# Side-chain substitutions in a nanobody designed against PqqD

The target was coenzyme PQQ synthesis protein D (PqqD) from Bacillota: MKIKNGFAKRKIADSNIVVPVGRATNDFNGMITLNDSGSFFWDCLTHETTIDKVVEKVISEYDIDTETAKRDIEKFIKMLEDNNLLEK

The starting binder was a nanobody of 124 residues: EVQLVESGGGVVQPGGSLRLSCAASGFTISSYSMYWYRQAAGIERELIASIDKGGTILYADSVKGRFTISRDNSENTMYLQMNSLRAEDTGLYYCVKGTARPLFGATVLDFDHWGQGTLVTVSS

Here is the predicted structure of the unmutated complex.
């Protein structure tokens, strides 16, 4: 799974925002703001990966147990799916 | 019915000032994230400034220190004070309403309504 092409993440002030670029500007009328956890998850999903690989990156970076990390990642992936941002 | 009506655009010399207004109807402006976008000829629209419902303000680097976003909730109106205007500030300025869908780790902002725009021309 990975995030679809055509979205750029930018840091403006202390905020991480995601905006469509190129042809995606015609298909997405909005933007996404990400907190620190969301920004980390986004970066993990910019290339083809699996939930288990993302969990490994999260627990190596954050002091959080595996089951909590998996639950949080699954919620974030659900958000991407519901907004048609994910390639499976 | 949601309406956004921009005003205050005009012709101004470099170094001058303008104040843009966005009068909102059909919704309460303080309950939503509001945006100013700008479109110069031949360029894609760019985000200039935003104010969220908690009052957090963000500026594009190109206008930081020169532009000030604000809102007057009693008048249901958002403003953009533009100072030290430059030729590159020329363009059509849009008021935009965003509806926030907070999710885990993210907030999706749907730009569900755009105003018609007000033209700012900075020339000598």
């Amino acid at each position: 799974m990975k995030i679809k092409n055509g979205f750029a993440k930018r840091k403006i002030a202390d905020s991480n925002i995601v905006v469509p670029v190129g042809r995606a500007t015609n298909d997405f009328n909005g933007m996404i703001t990400l907190n620190d956890s969301g920004s980390f998850f986004w970066d993990c999903l910019t290339h083809e990966t699996t939930i288990d690989k993302v969990v490994e990156k999260v627990i190596s970076e954050y002091d959080i147990d595996t089951e909590t990390a998996k639950r949080d990642i699954e919620k974030f992936i659900k958000m991407l799916e519901d907004n048609n941002l994910l390639e499976k | 019915e949601v309406q956004l009506v921009e005003s205050g655009g005009g012709v101004v010399q470099p170094g001058g000032s303008l104040r843009l207004s966005c009068a909102a109807s059909g919704f309460t402006i303080s309950s939503y994230s509001m945006y100013w976008y700008r479109q110069a000829a031949g360029i894609e629209r760019e985000l200039i400034a935003s104010i969220d419902k908690g009052g957090t303000i963000l500026y594009a680097d190109s206008v930081k220190g020169r532009f000030t976003i604000s809102r007057d909730n009693s008048e249901n109106t958002m403003y953009l004070q533009m100072n030290s205007l430059r030729a590159e500030d020329t363009g059509l300025y849009y008021c935009v309403k965003g509806t926030a869908r907070p999710l885990f780790g993210a907030t999706v902002l749907d730009f569900d309504h755009w105003g018609q725009g007000t033209l700012v021309t900075v020339s000598s």

The site on PqqD comprised a strand running from Gly30 to Leu34, neighbouring strand and loop residues such as Ile12, Asn29 and Asn35, and a helical surface including Ser37, Phe41 and residues from Asp72 to Asn83. All structures and binding effects described here were predicted by computation, not measured. Numbering is sequential along each chain and follows no antibody scheme. Each round modified the best design so far, called the parent.

## CDR3 and the target strand

The first round put isoleucine in place of Tyr35 in CDR1 and asparagine in place of Val108 in CDR3. The starting design could not be placed reliably on the target, so neither residue had assignable contacts. The predicted effect was negative, and the parent was kept. The variant's placement was also uncertain, leaving the cause unexplained.

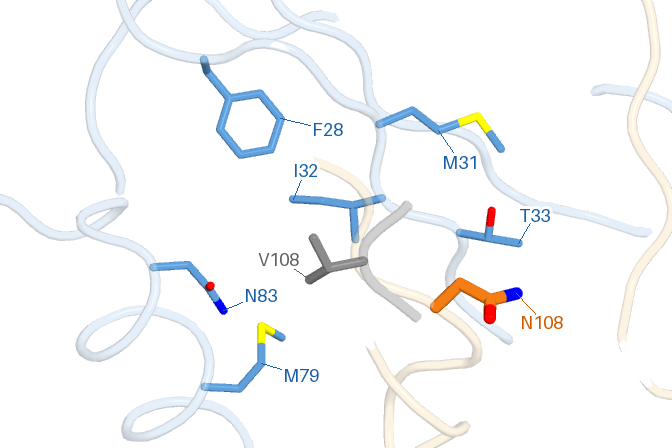
Asparagine (orange) in place of binder Val108 (gray), with target Phe28, Ile32, Met79 and Asn83 (blue). Only one of the repeated predictions is pictured each time, with dashes for its possible hydrogen bonds; the discussion ignores those that don't recur across predictions.

The second round tried isoleucine in place of Leu109, whose contacts were likewise undefined. The predicted effect was positive, and this variant became the parent. Ile109 lay against target Met31 and formed a backbone hydrogen bond with it. Side chains branched at the β-carbon favor extended conformations, which may have helped CDR3 pair with the target strand.

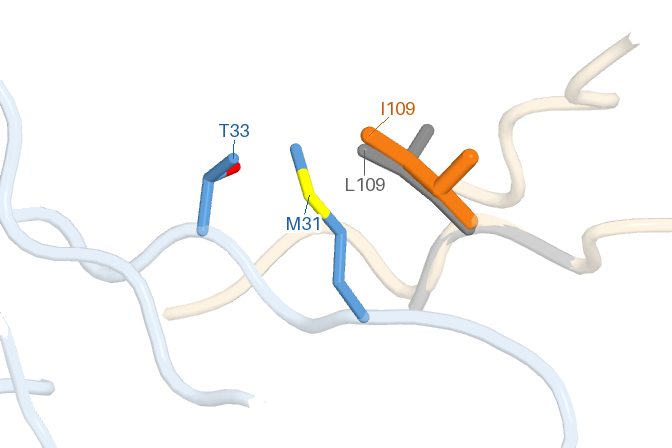
Isoleucine in place of binder Leu109, with target Met31 and Thr33.

Next came isoleucine in place of Ala106, which only grazed target Ile32, Thr33, Leu34 and Met79. With a neutral predicted effect, alanine stayed. Ile106 nestled among target Ile32, Leu34, Phe76 and Met79, and binder Val108 reached target Met79 and Asn83, but binder Phe104 left target Lys75 and Phe76. The gains and losses may have cancelled.

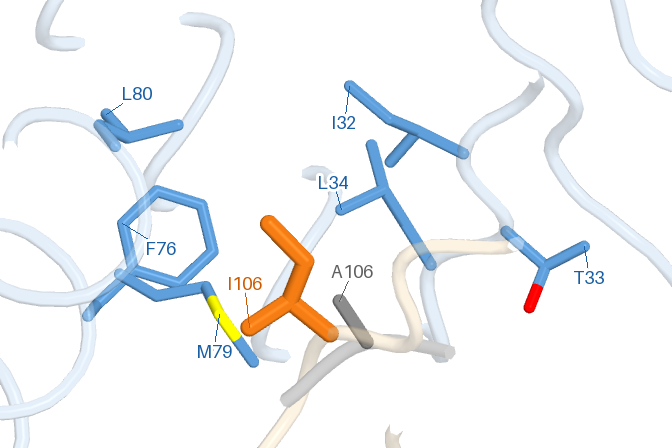
Isoleucine in place of binder Ala106, with target Ile32, Leu34, Phe76 and Met79.

The fourth round put isoleucine in place of Phe111, which hydrogen-bonded through its backbone to target Asn29 and covered Asn29, Gly30 and Met31. The predicted effect was strongly negative. The rejected variant had no dependable binding arrangement, suggesting that a branched aliphatic group could not stand in for the flat ring.

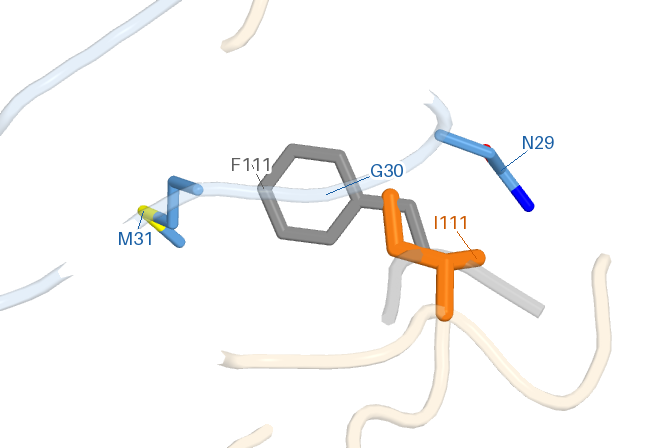
Isoleucine in place of binder Phe111, with target Asn29, Gly30 and Met31.

Threonine in place of Phe111 probed the same patch. Its predicted effect was also strongly negative, and phenylalanine remained. The binder again lacked a reliable position, perhaps because this small, polar side chain covered too little of the strand.

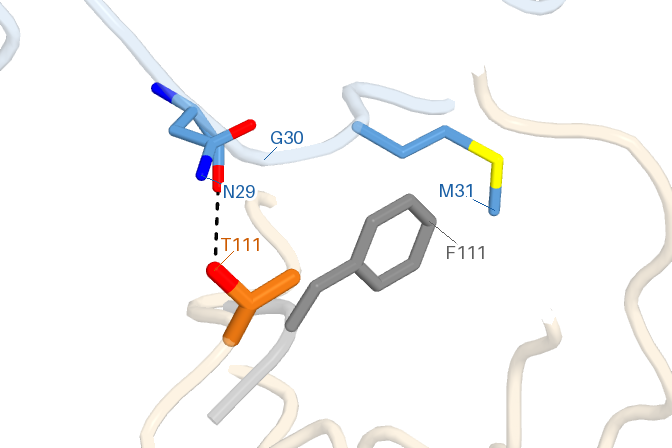
Threonine in place of binder Phe111, with target Asn29, Gly30 and Met31.

## The middle of CDR3 and the target helices

The sixth round combined serine in place of Thr56, a CDR2 residue without lasting target contact, with phenylalanine in place of Gly105, whose backbone bonded to that of target Asn35. The pair had a positive predicted effect and was carried forward. Phe105 kept the bond and added packing against target Lys75, Phe76 and Met79. Binder Phe104 exchanged its helix contacts for a backbone bond to target Asn35, while binder Val108 gained target Ile32 and Met79. Since Ser56 made no steady contact, burial of the new ring seemed the likelier cause, although it was not tested alone.

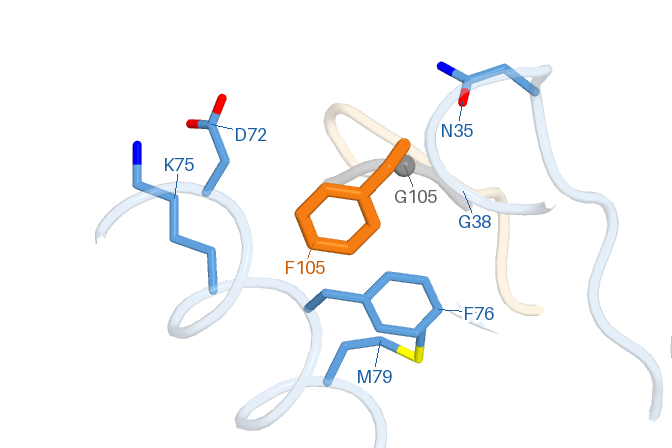
Phenylalanine in place of binder Gly105, with target Asn35, Lys75, Phe76 and Met79.

Isoleucine in place of Phe105 was then paired with tyrosine in place of Thr107. Phe105 held the contacts just described, and Thr107 shared a backbone hydrogen bond with target Thr33. A large negative predicted effect left the parent unchanged. No trustworthy complex emerged; losing the ring at 105, losing a strand-favoring residue at 107, or both could have been responsible.

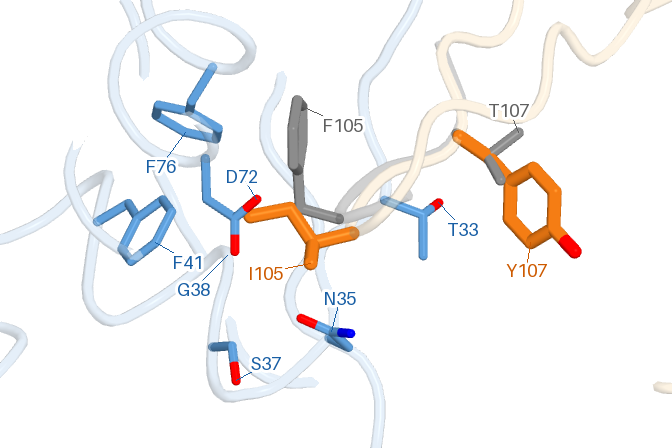
Isoleucine and tyrosine in place of binder Phe105 and Thr107, with target Thr33, Asn35, Phe41 and Phe76.

The eighth round introduced tryptophan in place of Leu103, which touched target Met79, and threonine in place of Val108, which touched target Phe28, Ile32 and Met79. The predicted effect was negligible, and neither was retained. Trp103 extended to target Asp82, whereas Thr108 lost target Phe28, and binder Phe105 moved from target Lys75 and Met79 toward Ser37 and Phe41. The substitutions may have offset each other.

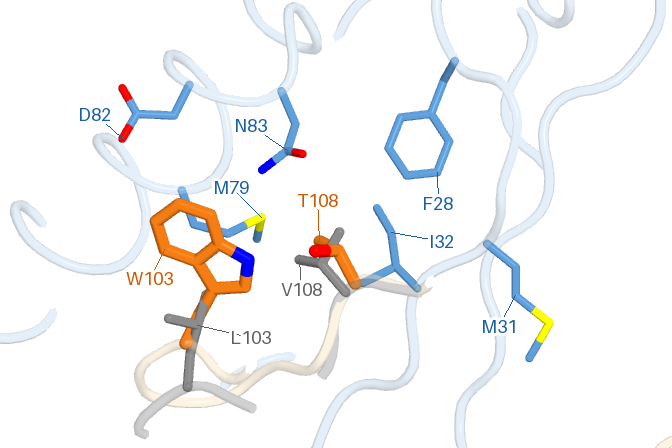
Tryptophan and threonine in place of binder Leu103 and Val108, with target Phe28, Ile32, Met79 and Asp82.

## The flanks of the interface

The ninth round put leucine in place of Phe111, still lying over target Asn29 to Met31. The predicted effect was negative, so the parent stood. Leu111 preserved the backbone bonding but packed only against target Gly30. Binder Leu47 gained target Met31, while binder Leu58 and Trp114 lost target Ile12 and Asn29, respectively. Leucine apparently replaced only part of the ring's broad surface.

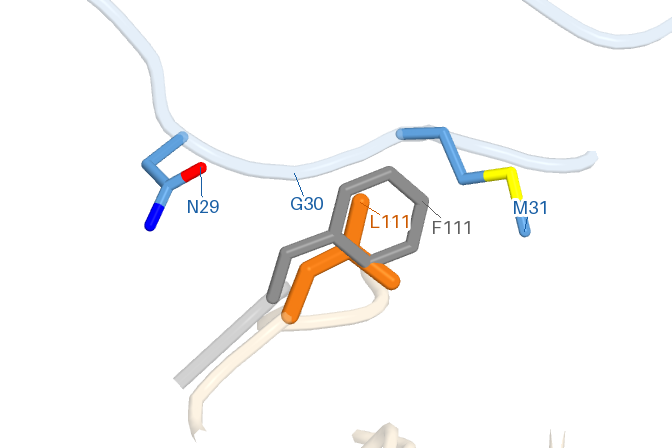
Leucine in place of binder Phe111, with target Asn29, Gly30 and Met31.

Tyrosine in place of Leu103, which rested on target Met79, followed. The predicted effect was positive, making this the new parent. Tyr103 kept that contact and hydrogen-bonded to target Asp82 and Asn83. Binder Phe104 traded its bond to target Asn35 for contact with Lys75, and binder Phe105 left target Met79 for Ser37 and Phe41. Similar shifts had accompanied the neutral eighth round, so the advantage probably came from the hydroxyl reaching polar partners beside a hydrophobic patch.

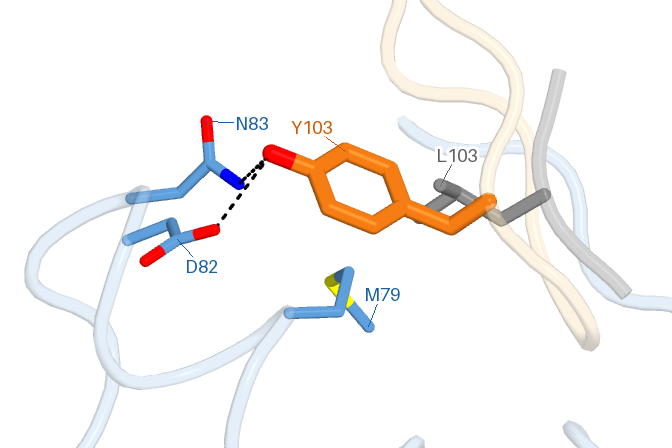
Tyrosine in place of binder Leu103, with target Met79, Asp82 and Asn83.

The eleventh round tested isoleucine in place of Arg101, a hydrogen-bond partner of target Asn83. Its predicted effect was negative, and arginine was retained. Ile101 made no persistent target contact, presumably lacking both the reach and the polar group for that bond.

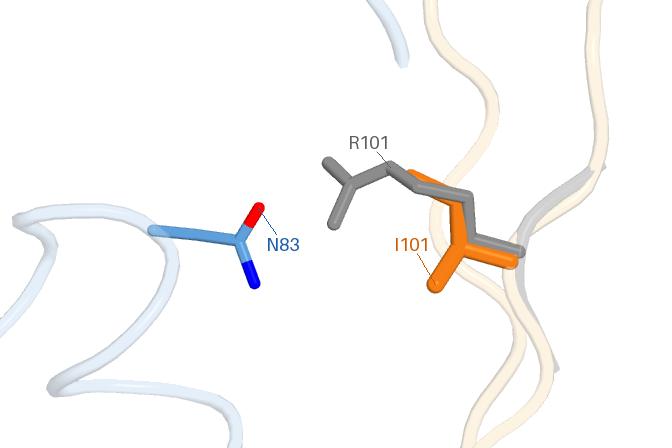
Isoleucine in place of binder Arg101, with target Asn83.

In CDR2, methionine was tried in place of Leu58, which leaned on target Ile12. The predicted effect was neutral, and leucine stayed. Met58 made the same contact, suggesting that either hydrophobic side chain sufficed.

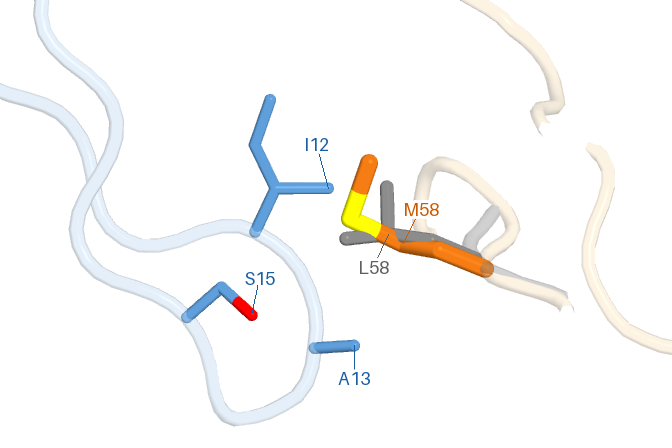
Methionine in place of binder Leu58, with target Ile12, Ala13 and Ser15.

## CDR3 across helix and strand

The thirteenth round put glycine in place of Phe105 and aspartate in place of Ala106. The ring had packed against target Ser37, Phe41, Asp72 and Phe76, while the alanine only brushed the target strand and Met79. Together they had a negative predicted effect and were discarded. Gly105 scarcely met target Asn35, although Asp106 bonded to that residue's backbone and touched target Leu34. Binder Tyr103 lost its bond to target Asn83, and binder Val108 lost target Phe28. Removing the ring and placing a charge near hydrophobic residues could each have contributed.

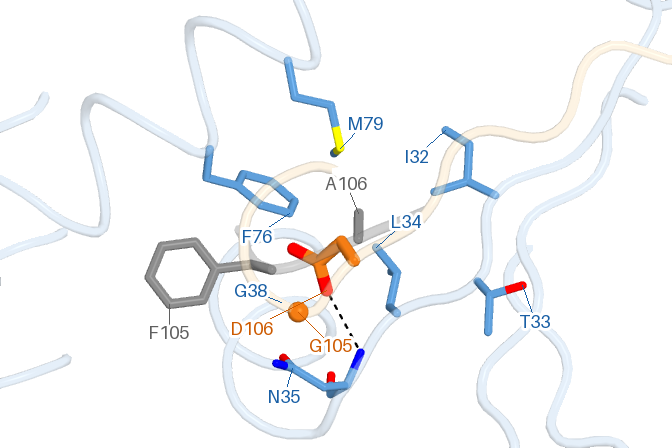
Glycine and aspartate in place of binder Phe105 and Ala106, with target Leu34, Asn35, Phe76 and Met79.

Threonine in place of Phe111 was then repeated in the current parent, where the ring still spanned target Asn29 to Met31. The predicted effect was strongly negative, and the substitution was dropped. Thr111 bonded to and touched target Asn29 but no longer packed against Gly30 or Met31. Binder Trp114 lost its bond to target Asn29, while binder Glu44 gained packing on target Gly22. Hydrogen bonding apparently could not compensate for the missing ring.

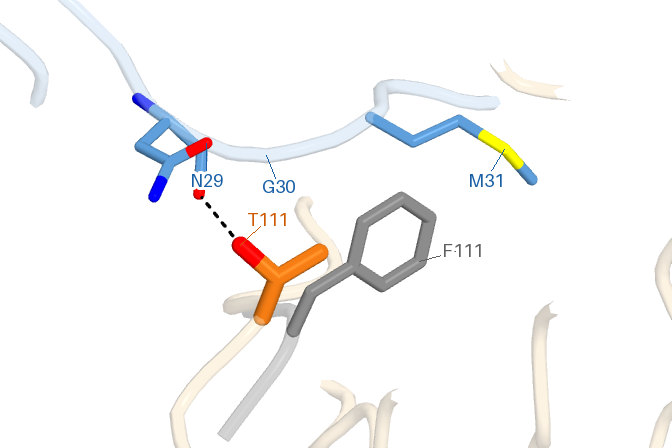
Threonine in place of binder Phe111, with target Asn29, Gly30 and Met31.

The fifteenth round put glutamine in place of Phe104, which lay along target Lys75. There was little predicted effect, and the parent was kept. Gln104 hydrogen-bonded to target Lys75 and, through its backbone, to Asn35, plausibly an even trade of packing for polar contacts.

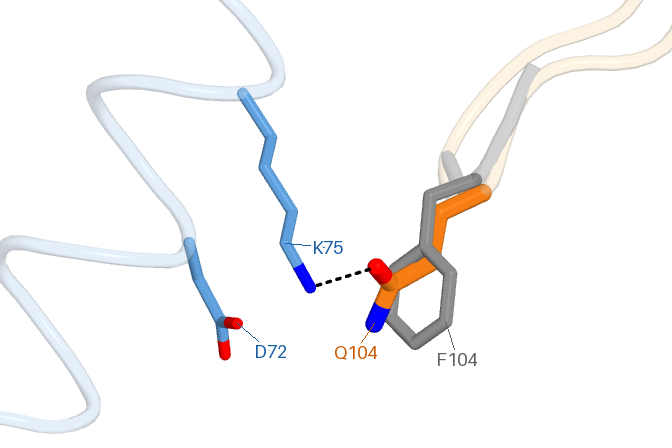
Glutamine in place of binder Phe104, with target Asp72 and Lys75.

Tyrosine in place of Phe104 altered the same neighbour of target Lys75. The predicted effect was again neutral, and phenylalanine stayed. Tyr104 packed against the lysine as before, its hydroxyl seemingly adding nothing.

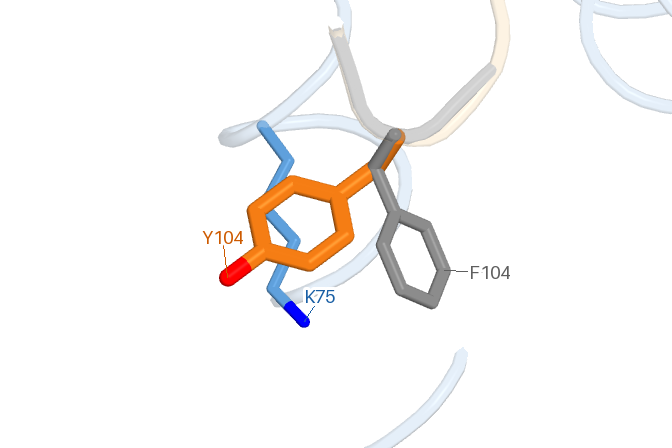
Tyrosine in place of binder Phe104, with target Lys75.

## The interface as a whole

The best design was the parent established in the tenth round: EVQLVESGGGVVQPGGSLRLSCAASGFTISSYSMYWYRQAAGIERELIASIDKGGSILYADSVKGRFTISRDNSENTMYLQMNSLRAEDTGLYYCVKGTARPYFFATVIDFDHWGQGTLVTVSS

It carried Ser56, Tyr103, Phe105 and Ile109. Their combined predicted effect relative to the start was strongly positive, although confidence in the modelled interface was only moderate.

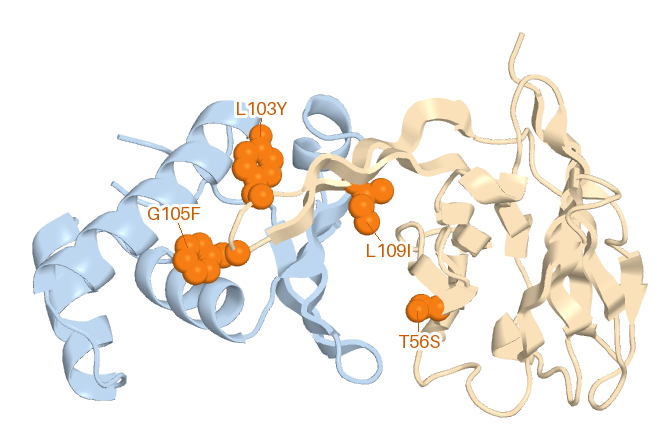
The final complex, with PqqD pale blue, the binder pale orange and side chains that differ from the start as orange spheres.

The predictions favored a CDR3 that paired with the target backbone through binder positions 105, 107, 109 and 111, bonding to target Asn35, Thr33, Met31 and Asn29, respectively. Isoleucine was preferred to leucine at 109, and phenylalanine surpassed every alternative tried at 111. Against the helices, they favored tyrosine at 103 for combined packing and hydrogen bonding, arginine at 101 to reach target Asn83, and probably phenylalanine at 105, which was only ever changed alongside another residue. Binder position 104 accepted aromatic rings or glutamine, 58 accepted leucine or methionine, and 106 accepted alanine or isoleucine.

The predictions disfavored smaller, nonaromatic side chains at binder position 111 and isoleucine at 101. They also disfavored three pairs whose members were not tested separately: Ile35 with Asn108, Ile105 with Tyr107, and Gly105 with Asp106. Added contacts did not always improve predicted binding, so each had to be weighed against what neighbouring residues gave up.